The surface that the binder covers is a set of β-strands and adjoining loops on a YdhG-like domain-containing protein from Sphingomonas, with arginines scattered among nonpolar side chains. The binder is an 83-residue miniprotein that meets it mainly through its strands and second helix. All structures and binding effects here are inferred by computation, not observed.

Target sequence: MCGGTLSGDIAARLADARRLVRAAWPGAVERSLKRSEGQTFLYAASATGAAVLRLVVDPPNLILHFAEGVRLSDPLCLLQGEGRRGRYICLGSPRIRDDGDVSALIHAAVAGMEPGG

Starting binder: MKPRLAGIIQVKDEKGKLKYVIVAGNLPITDKNLPKLQEIIKKYKAKFLKIEDGFHYWEVETLDNAFDFITDLERLVAELNKQ

Structure prediction before any mutation:
């Protein structure tokens, strides 16, 4: 899906992506799961809440997942996937014009959260 | 109370085929929730791999199914935490 580099480029892009999510959603609680084969960062409203979005790191891929992505307004048609609920974007996609495109999707996901679940 | 953690790892099998492994920690599997869990497993064709260090591992064939599987798992656990 995402053609990519297996080198330090993915590490730098991960750092940028984590910074972008924190800027777009300052109240997010970030949790991580790391294994020798890959890493996922989870973002939720609380330490025990379900993830609203995830960064999935498994070189050469860096994927931003929106757990309820089917509900998101996506006027630029950036979201991928055919799942029942979730949608995702590949952060290396040439369809992404700048960081603002990604931030807009994050803001929409946060605005659409159900309080108390 | 332990935080829930659920992530997705891409792996290749011995033949180079891309697979998606879901790793879920602190998953409270009980007689009460087992039927719902089994429904979710069947819906996404998740294949149980192992339990290691308190984490359950499943294999799923597609990225779409992997993401929806993990989302349904977290929603099930969230329902249990409200009770």
């Amino acid at each position: 899906m995402c053609g990519g580099t297996l080198s330090g480029d993915i590490a730098a892009r991960l750092a940028d992506a984590r910074r972008l999510v924190r800027a777009a959603w300052p109240g997010a609680v970030e949790r991580s799961l790391k294994r020798s084969e890959g890493q996922t960062f989870l973002y939720a409203a609380s330490a025990t809440g379900a993830a609203v979005l995830r960064l999935v790191v498994d070189p050469p891929n860096l994927i931003l997942h929106f757990a309820e992505g089917v509900r998101l307004s996506d006027p630029l048609c950036l979201l991928q996937g055919e799942g029942r609920r979730g949608r995702y974007i590949c952060l290396g996609s040439p369809r992404i014009r700048d960081d603002g495109d990604v931030s807009a999707l994050i803001h929409a996901a946060v605005a659409g959260m159900e309080p108390g679940g | 109370m332990k935080p829930r953690l659920a992530g997705i790892i891409q792996v290749k099998d011995e033949k180079g085929k891309l697979k998606y492994v879901i790793v879920a920690g602190n998953l409270p599997i009980t007689d009460k929730n087992l039927p719902k869990l089994q429904e979710i497993i069947k819906k996404y064709k998740a294949k149980f791999l192992k339990i290691e260090d308190g984490f359950h591992y499943w294999e799923v064939e597609t990225l779409d199914n992997a993401f929806d599987f993990i989302t349904d798992l977290e929603r099930l656990v969230a329902e249990l935490n409200k009770q």

## Mutant 1: R4V and H56F

The R4V/H56F mutant should, by prediction, bind more tightly than the starting design. In the binder's opening loop, Arg4 hydrogen-bonds to the backbone of target Thr48. Val4 only grazes target Arg31, while binder Pro3 now packs against Thr48. Position 56, in the fourth strand, has no lasting target contact with either side chain. Removing a positive charge near Arg31 may help, but the two effects cannot be separated. Both mutations are carried forward.

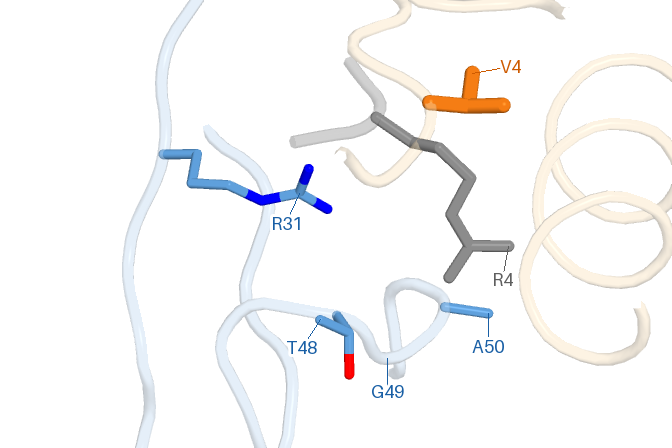
R4V near target Arg31 and Thr48, with the old side chain in gray, the new one in orange and target residues in blue. Here and below, any dashes link polar atoms that lie close in one sampled model; the discussion ignores those that don't recur across predictions.

## Mutant 2: F55A

Under F55A, predicted affinity goes down. Phe55, in the binder's fourth strand, rests against target Leu33 and Arg35, whereas alanine scarcely reaches Arg35. The ring probably supplies nonpolar cover that a methyl group cannot. Phe55 stays.

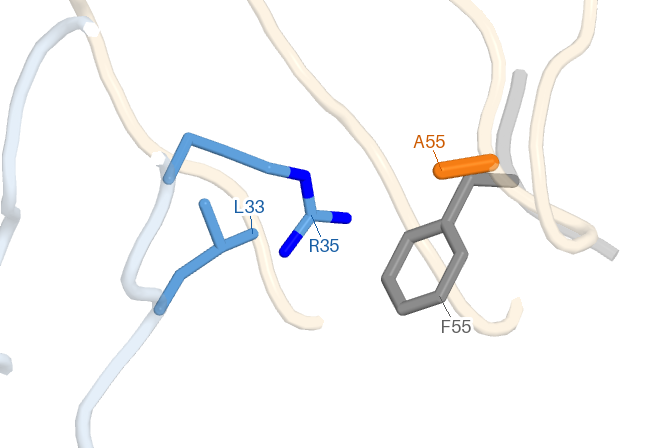
F55A beside target Leu33 and Arg35.

## Mutant 3: I8R and L18Y

The I8R/L18Y mutant is expected to keep about the affinity of the best design so far. In the first strand, Arg8 gives up the backbone hydrogen bond from Ile8 to target Thr40, but packs on target Val56 and forms a salt bridge with Asp58. In the second strand, Tyr18 loses the contact Leu18 makes with target Met1. Gains and losses may cancel, and neither mutation is kept.

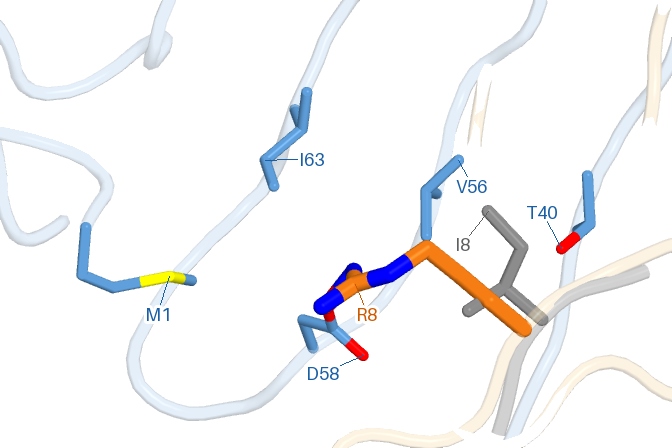
I8R with target Thr40, Val56 and Asp58.

## Mutant 4: L63N and D64N

The L63N/D64N mutant should bind less tightly than the best design so far, as modelled. Both positions lie in the second helix. Asn64 preserves the aspartate's packing on target Gly81, Glu82 and Gly83 and its hydrogen bond to the Glu82 backbone. Polar Asn63 abandons the leucine's contact with target Tyr88, and binder Phe67 loses target Ile63. Lost nonpolar packing is a plausible cause, though the missing charge could also matter. Both are discarded.

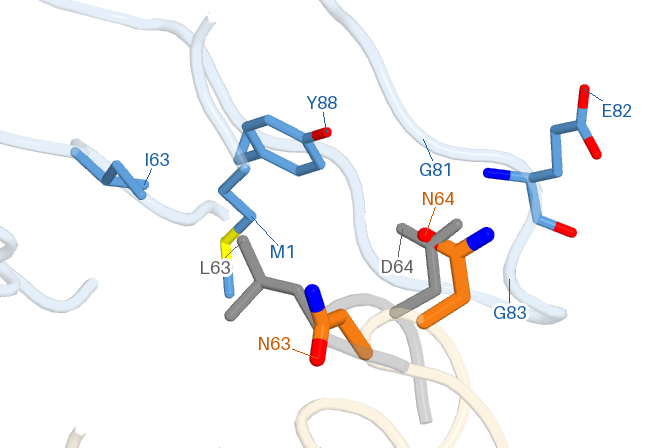
L63N and D64N near target Gly81, Glu82, Gly83 and Tyr88.

## Mutant 5: D64Y and R75S

With D64Y and R75S, computed affinity holds roughly steady. Tyr64 still lies against target Gly81 and Glu82, without the hydrogen bond or the Gly83 contact. Farther along the helix, Ser75 gives up a salt bridge to target Glu68, but replaces a like-charge encounter with target Arg85 by a hydrogen bond. These may be offsetting trades. The pair is not adopted.

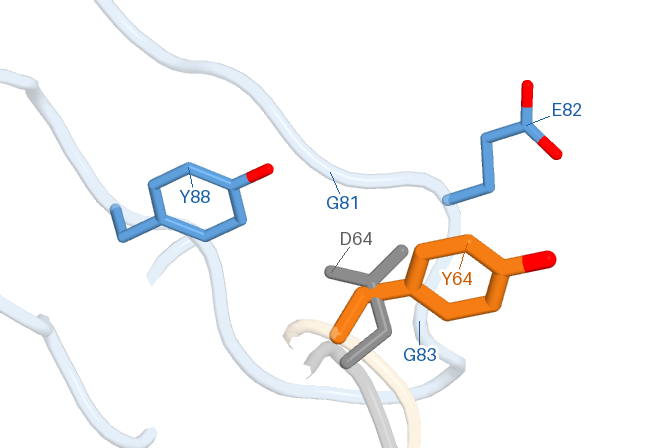
D64Y beside target Gly81, Glu82 and Gly83.

## Mutant 6: Q10R and D64R

The Q10R/D64R mutant is predicted to lose affinity. In the first strand, Gln10 hydrogen-bonds to target Asp58; Arg10 makes this a salt bridge and also bonds to the backbone of Pro59. Arg64, however, only brushes target Glu82, and binder Leu63 comes off target Tyr88. The new salt bridge seems not to make up for the loosened helix contacts. Neither mutation stays.

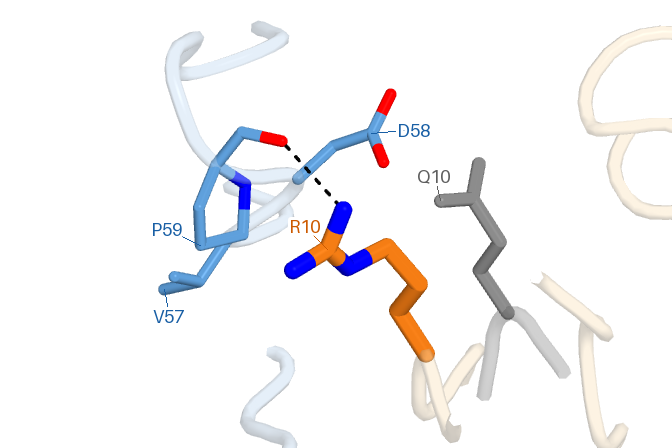
Q10R beside target Asp58 and Pro59.

## Mutant 7: F67Y

The F67Y mutant is expected to bind far less tightly than the best design so far. Phe67 projects from the second helix into a patch formed by target Val56, Ile63, His65 and Tyr88. Tyrosine retains only Val56 and His65. The added hydroxyl probably fits poorly in this largely nonpolar site, where it finds no hydrogen bond to the target. Phe67 is retained.

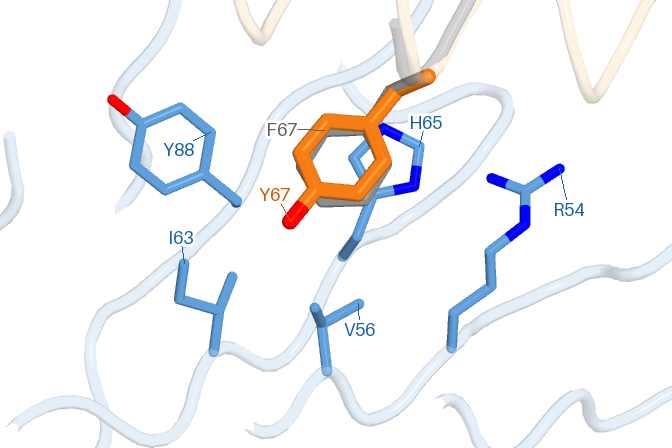
F67Y among target Val56, Ile63, His65 and Tyr88.

## Mutant 8: L18E and F67K

Under L18E and F67K, predicted affinity falls sharply. No reliable bound arrangement emerges, so the new contacts are unknown. Charged residues replace both Leu18, which lies against target Met1, and the ring of Phe67. Given the result with tyrosine, lysine in that nonpolar patch is the likelier cause, although it is not tested alone. Both are dropped.

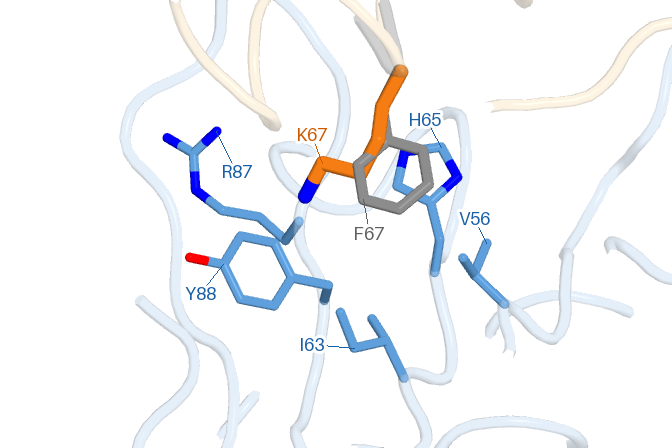
F67K, overlaid on the earlier design's pose, with target Val56, Ile63, His65 and Tyr88.

## Mutant 9: D64T

The D64T mutant is computed to lose affinity. Threonine only skims the target's Gly81–Gly83 loop and loses the hydrogen bond to Glu82. Nearby, binder Asp68 loses its bond to the backbone of target Arg84, and binder Asp72 its salt bridge to Arg85. A side chain that branches so close to the backbone may sit less well here than aspartate, or even tyrosine. Asp64 remains.

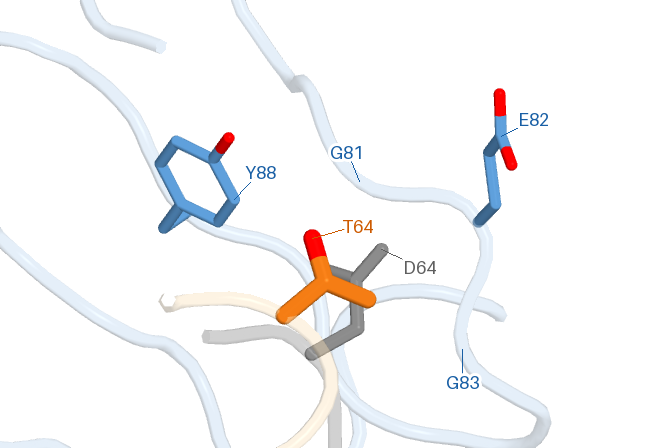
D64T near target Gly81, Glu82, Gly83 and Tyr88.

## Mutant 10: E74Q

The E74Q mutant should bind less tightly than the best design so far, according to the prediction. Glu74, in the second helix, forms a salt bridge with target Arg54, and glutamine makes only a hydrogen bond. Since the two side chains are nearly the same shape, the negative charge appears to be what counts. Glu74 stays.

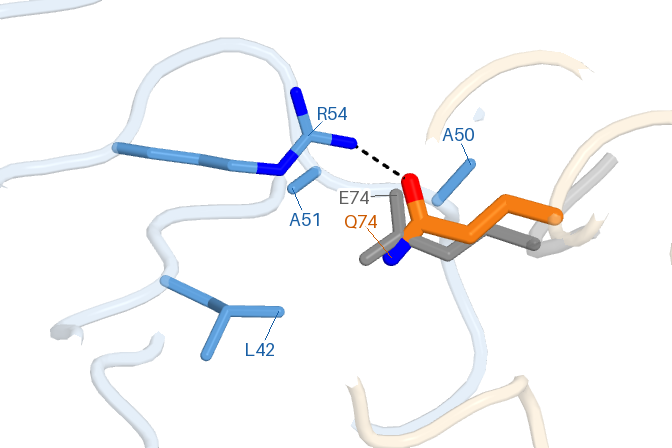
E74Q beside target Arg54, Ala50 and Ala51.

## Mutant 11: I70M

With I70M, modelled affinity goes up. Ile70, a helical turn from Glu74, makes only glancing contact with target Arg54, while methionine packs against it. The longer, flexible side chain probably reaches the arginine more easily. Binder Gln10 also gains a backbone hydrogen bond to target Asp58. Met70 joins Val4 and Phe56 in the best design so far.

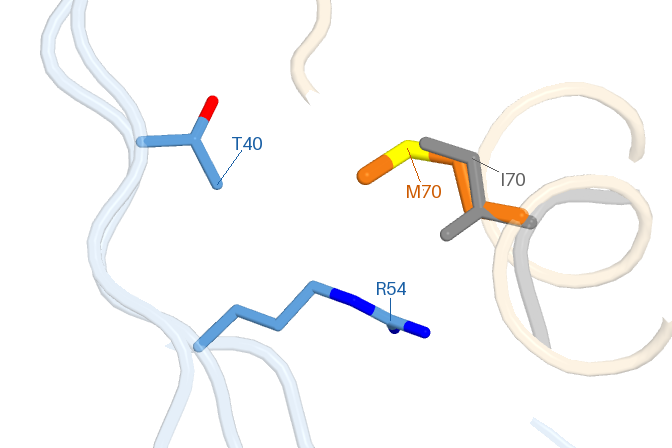
I70M with target Arg54 and Thr40.

## Mutant 12: L5H and V23D

The L5H/V23D mutant is expected to lose affinity. His5, in the first strand, packs on target Leu33 as leucine does. In the second strand, Val23 covers target Leu33 and Arg35, but Asp23 hardly meets Arg35 and forms no salt bridge. Binder Phe55 also loses Arg35. Making this cluster more polar likely disrupts its packing, and both mutations are set aside.

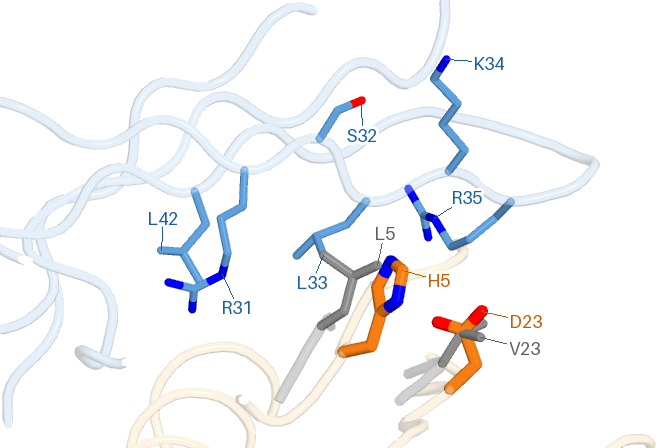
L5H and V23D near target Leu33 and Arg35.

## Mutant 13: D72Q and A78Y

The D72Q/A78Y mutant is predicted to bind about as well as the best design so far. Both changes are in the second helix. Gln72 loses the salt bridge to target Arg85, and Tyr78 makes no lasting contact where alanine grazes target Thr48 and Ala50. That bridge may be dispensable, or new contacts may compensate, such as binder Leu5 on target Leu42. Neither mutation is taken up.

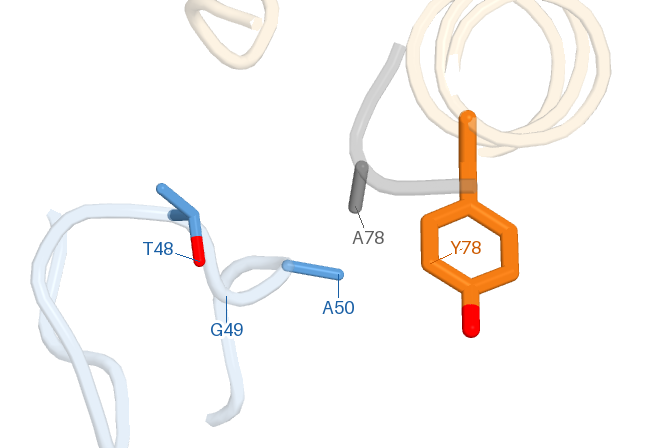
A78Y near target Thr48, Gly49 and Ala50.

## Mutant 14: F55L and E74Q

Under F55L and E74Q, computed affinity drops steeply. Leu55 leaves target Leu33 and only brushes Arg35, much as alanine does. Gln74 keeps a hydrogen bond to the backbone of target Ala51, but again loses the salt bridge to Arg54. The earlier single mutants suggest that both changes contribute. Both are rejected.

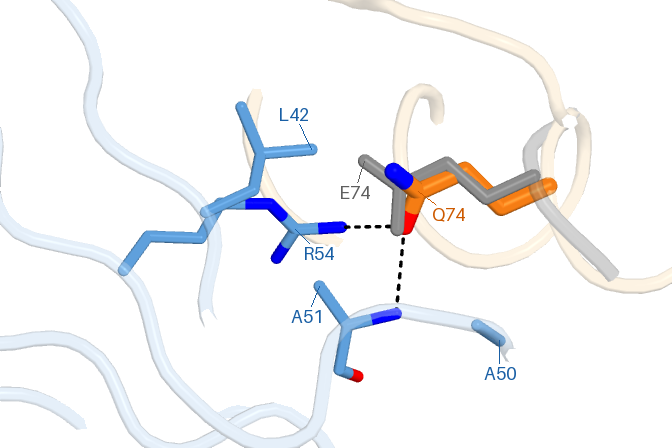
E74Q with target Ala50, Ala51 and Arg54.

## Mutant 15: F55Y and D72N

The F55Y/D72N mutant is predicted to lose much of its affinity. Tyr55 still packs on target Leu33 and Arg35. Asn72 loses the salt bridge to target Arg85, and binder Asp68 loses its hydrogen bonds to the backbone of Arg85 and Gly86. Mutant 13 tolerates losing the bridge, so the Asp68 bonds or the new hydroxyl may matter more, but the contacts do not settle it. Neither change is kept.

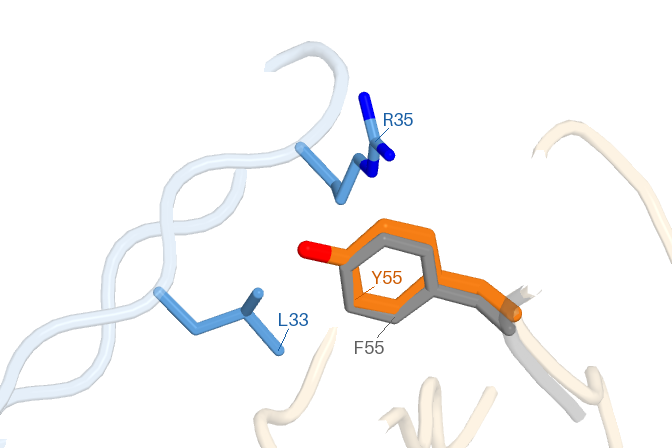
F55Y beside target Leu33 and Arg35.

## Mutant 16: L5F and N81K

The L5F/N81K mutant should, as computed, bind less tightly than the best design so far. Phe5 packs on target Leu33 just as leucine does, and Lys81, late in the second helix, is as marginal against target Thr48 as asparagine. Binder Gln10 loses its backbone bond to target Asp58, but it does so in mutant 13 too. The contacts offer no clear explanation, and the pair is dropped.

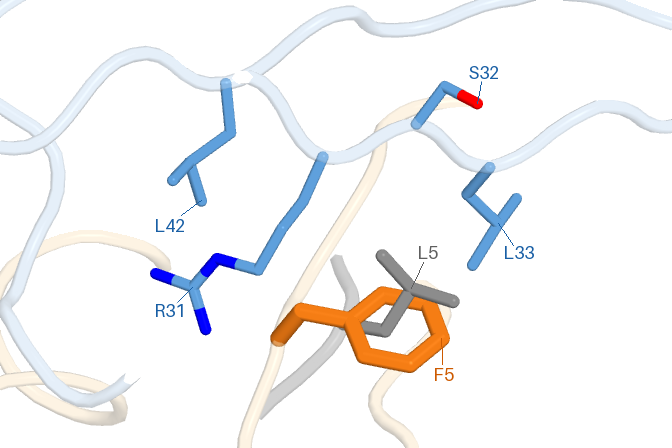
L5F near target Arg31, Leu33 and Leu42.

## Mutant 17: D68P and K82N

With D68P and K82N, predicted affinity goes down by a large margin. Binder Asp68 hydrogen-bonds to the backbone of target Arg84, Arg85 and Gly86. Pro68 loses these bonds, merely grazing target Gly83, and the binder shifts on the target. Binder position 82 has no steady contact either way. Proline is the probable cause, since it lacks the carboxylate and tends to distort a helix. Both are discarded.

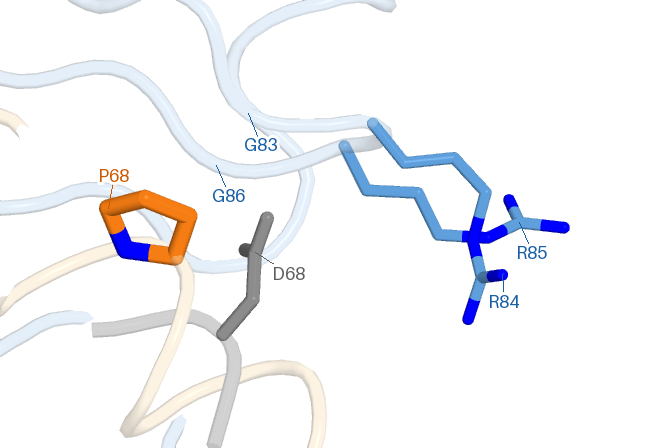
D68P beside target Gly83, Arg84, Arg85 and Gly86.

## Mutant 18: F55W and D72Q

The F55W/D72Q mutant is expected to lose affinity. Trp55 maintains packing on target Leu33 and Arg35, while Gln72 again loses the bridge to target Arg85. Because D72Q is tolerated alongside A78Y, the bulkier ring may be a poorer fit, though this pairing cannot show it. Phe55 and Asp72 remain.

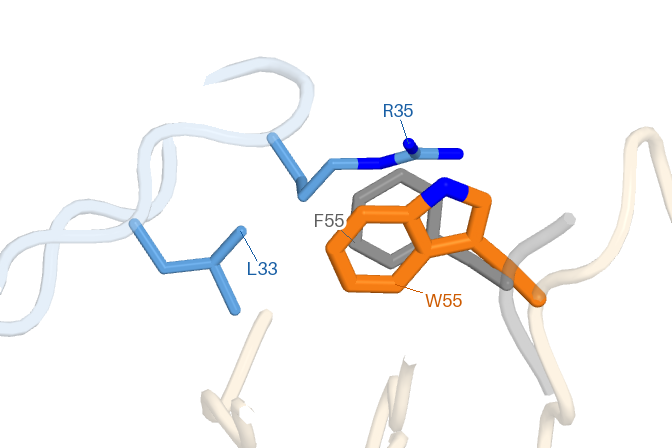
F55W beside target Leu33 and Arg35.

## Mutant 19: M1G and K43E

The M1G/K43E mutant is predicted to bind more tightly than the best design so far. Lys43, in the first helix, packs on target Arg84 and brings its positive charge close to Arg85. Glu43 keeps the packing and forms a salt bridge with Arg84. At the binder's N-terminus, Gly1 just grazes target Thr48, where methionine has no stable contact. Turning repulsion into attraction is the likely benefit, although K43E is not tested alone. Both mutations are kept.

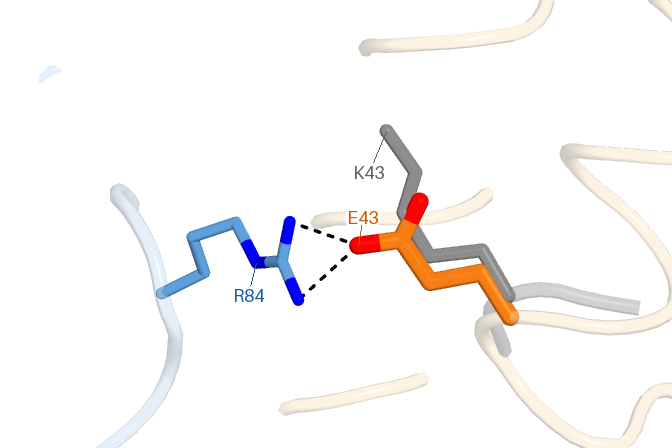
K43E beside target Arg84.

## The final design

Mutant 19 is the best design overall, carrying M1G, R4V, K43E, H56F and I70M. Its interface is modelled with confidence, and it is predicted to bind far more tightly than the starting design.

Final binder: GKPVLAGIIQVKDEKGKLKYVIVAGNLPITDKNLPKLQEIIKEYKAKFLKIEDGFFYWEVETLDNAFDFMTDLERLVAELNKQ

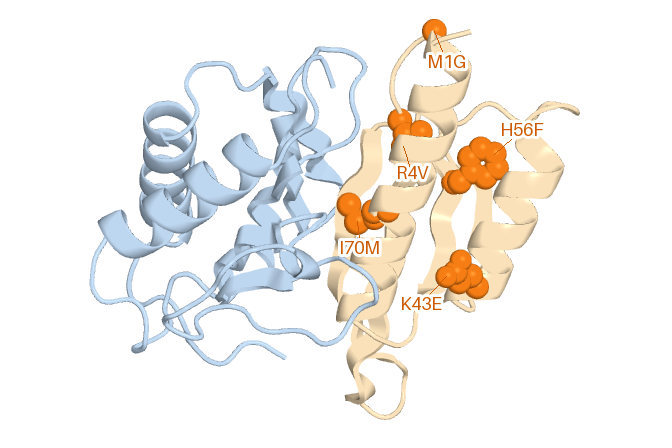
The final complex, with the target in pale blue, the binder in pale orange and side chains that differ from the start as orange spheres.

## What the target wants

The predictions favor nonpolar packing in two places. Binder Phe67 fills the patch of target Val56, Ile63, His65 and Tyr88, with binder Leu63 alongside. Binder Phe55, Val23 and Leu5 cover target Leu33, and the first two also cover Arg35. Phenylalanine is the preferred side chain at both 55 and 67, as every mutant replacing either has lower predicted affinity.

Around these patches, the predictions favor acidic side chains facing the target's arginines and loop backbone. Binder Glu74 pairs with target Arg54, against which Met70 also packs, and binder Glu43 pairs with target Arg84. Binder Asp64 and Asp68 hydrogen-bond along the target's Gly81–Gly86 loop. The bridge from binder Asp72 to target Arg85 is less clearly needed.

The changes to avoid, on these predictions, are polar or charged groups in the nonpolar patches, a small side chain at 55, threonine at 64, proline at 68 and a neutral amide at 74. Positive charge near target Arg84 and Arg85 also appears unfavorable.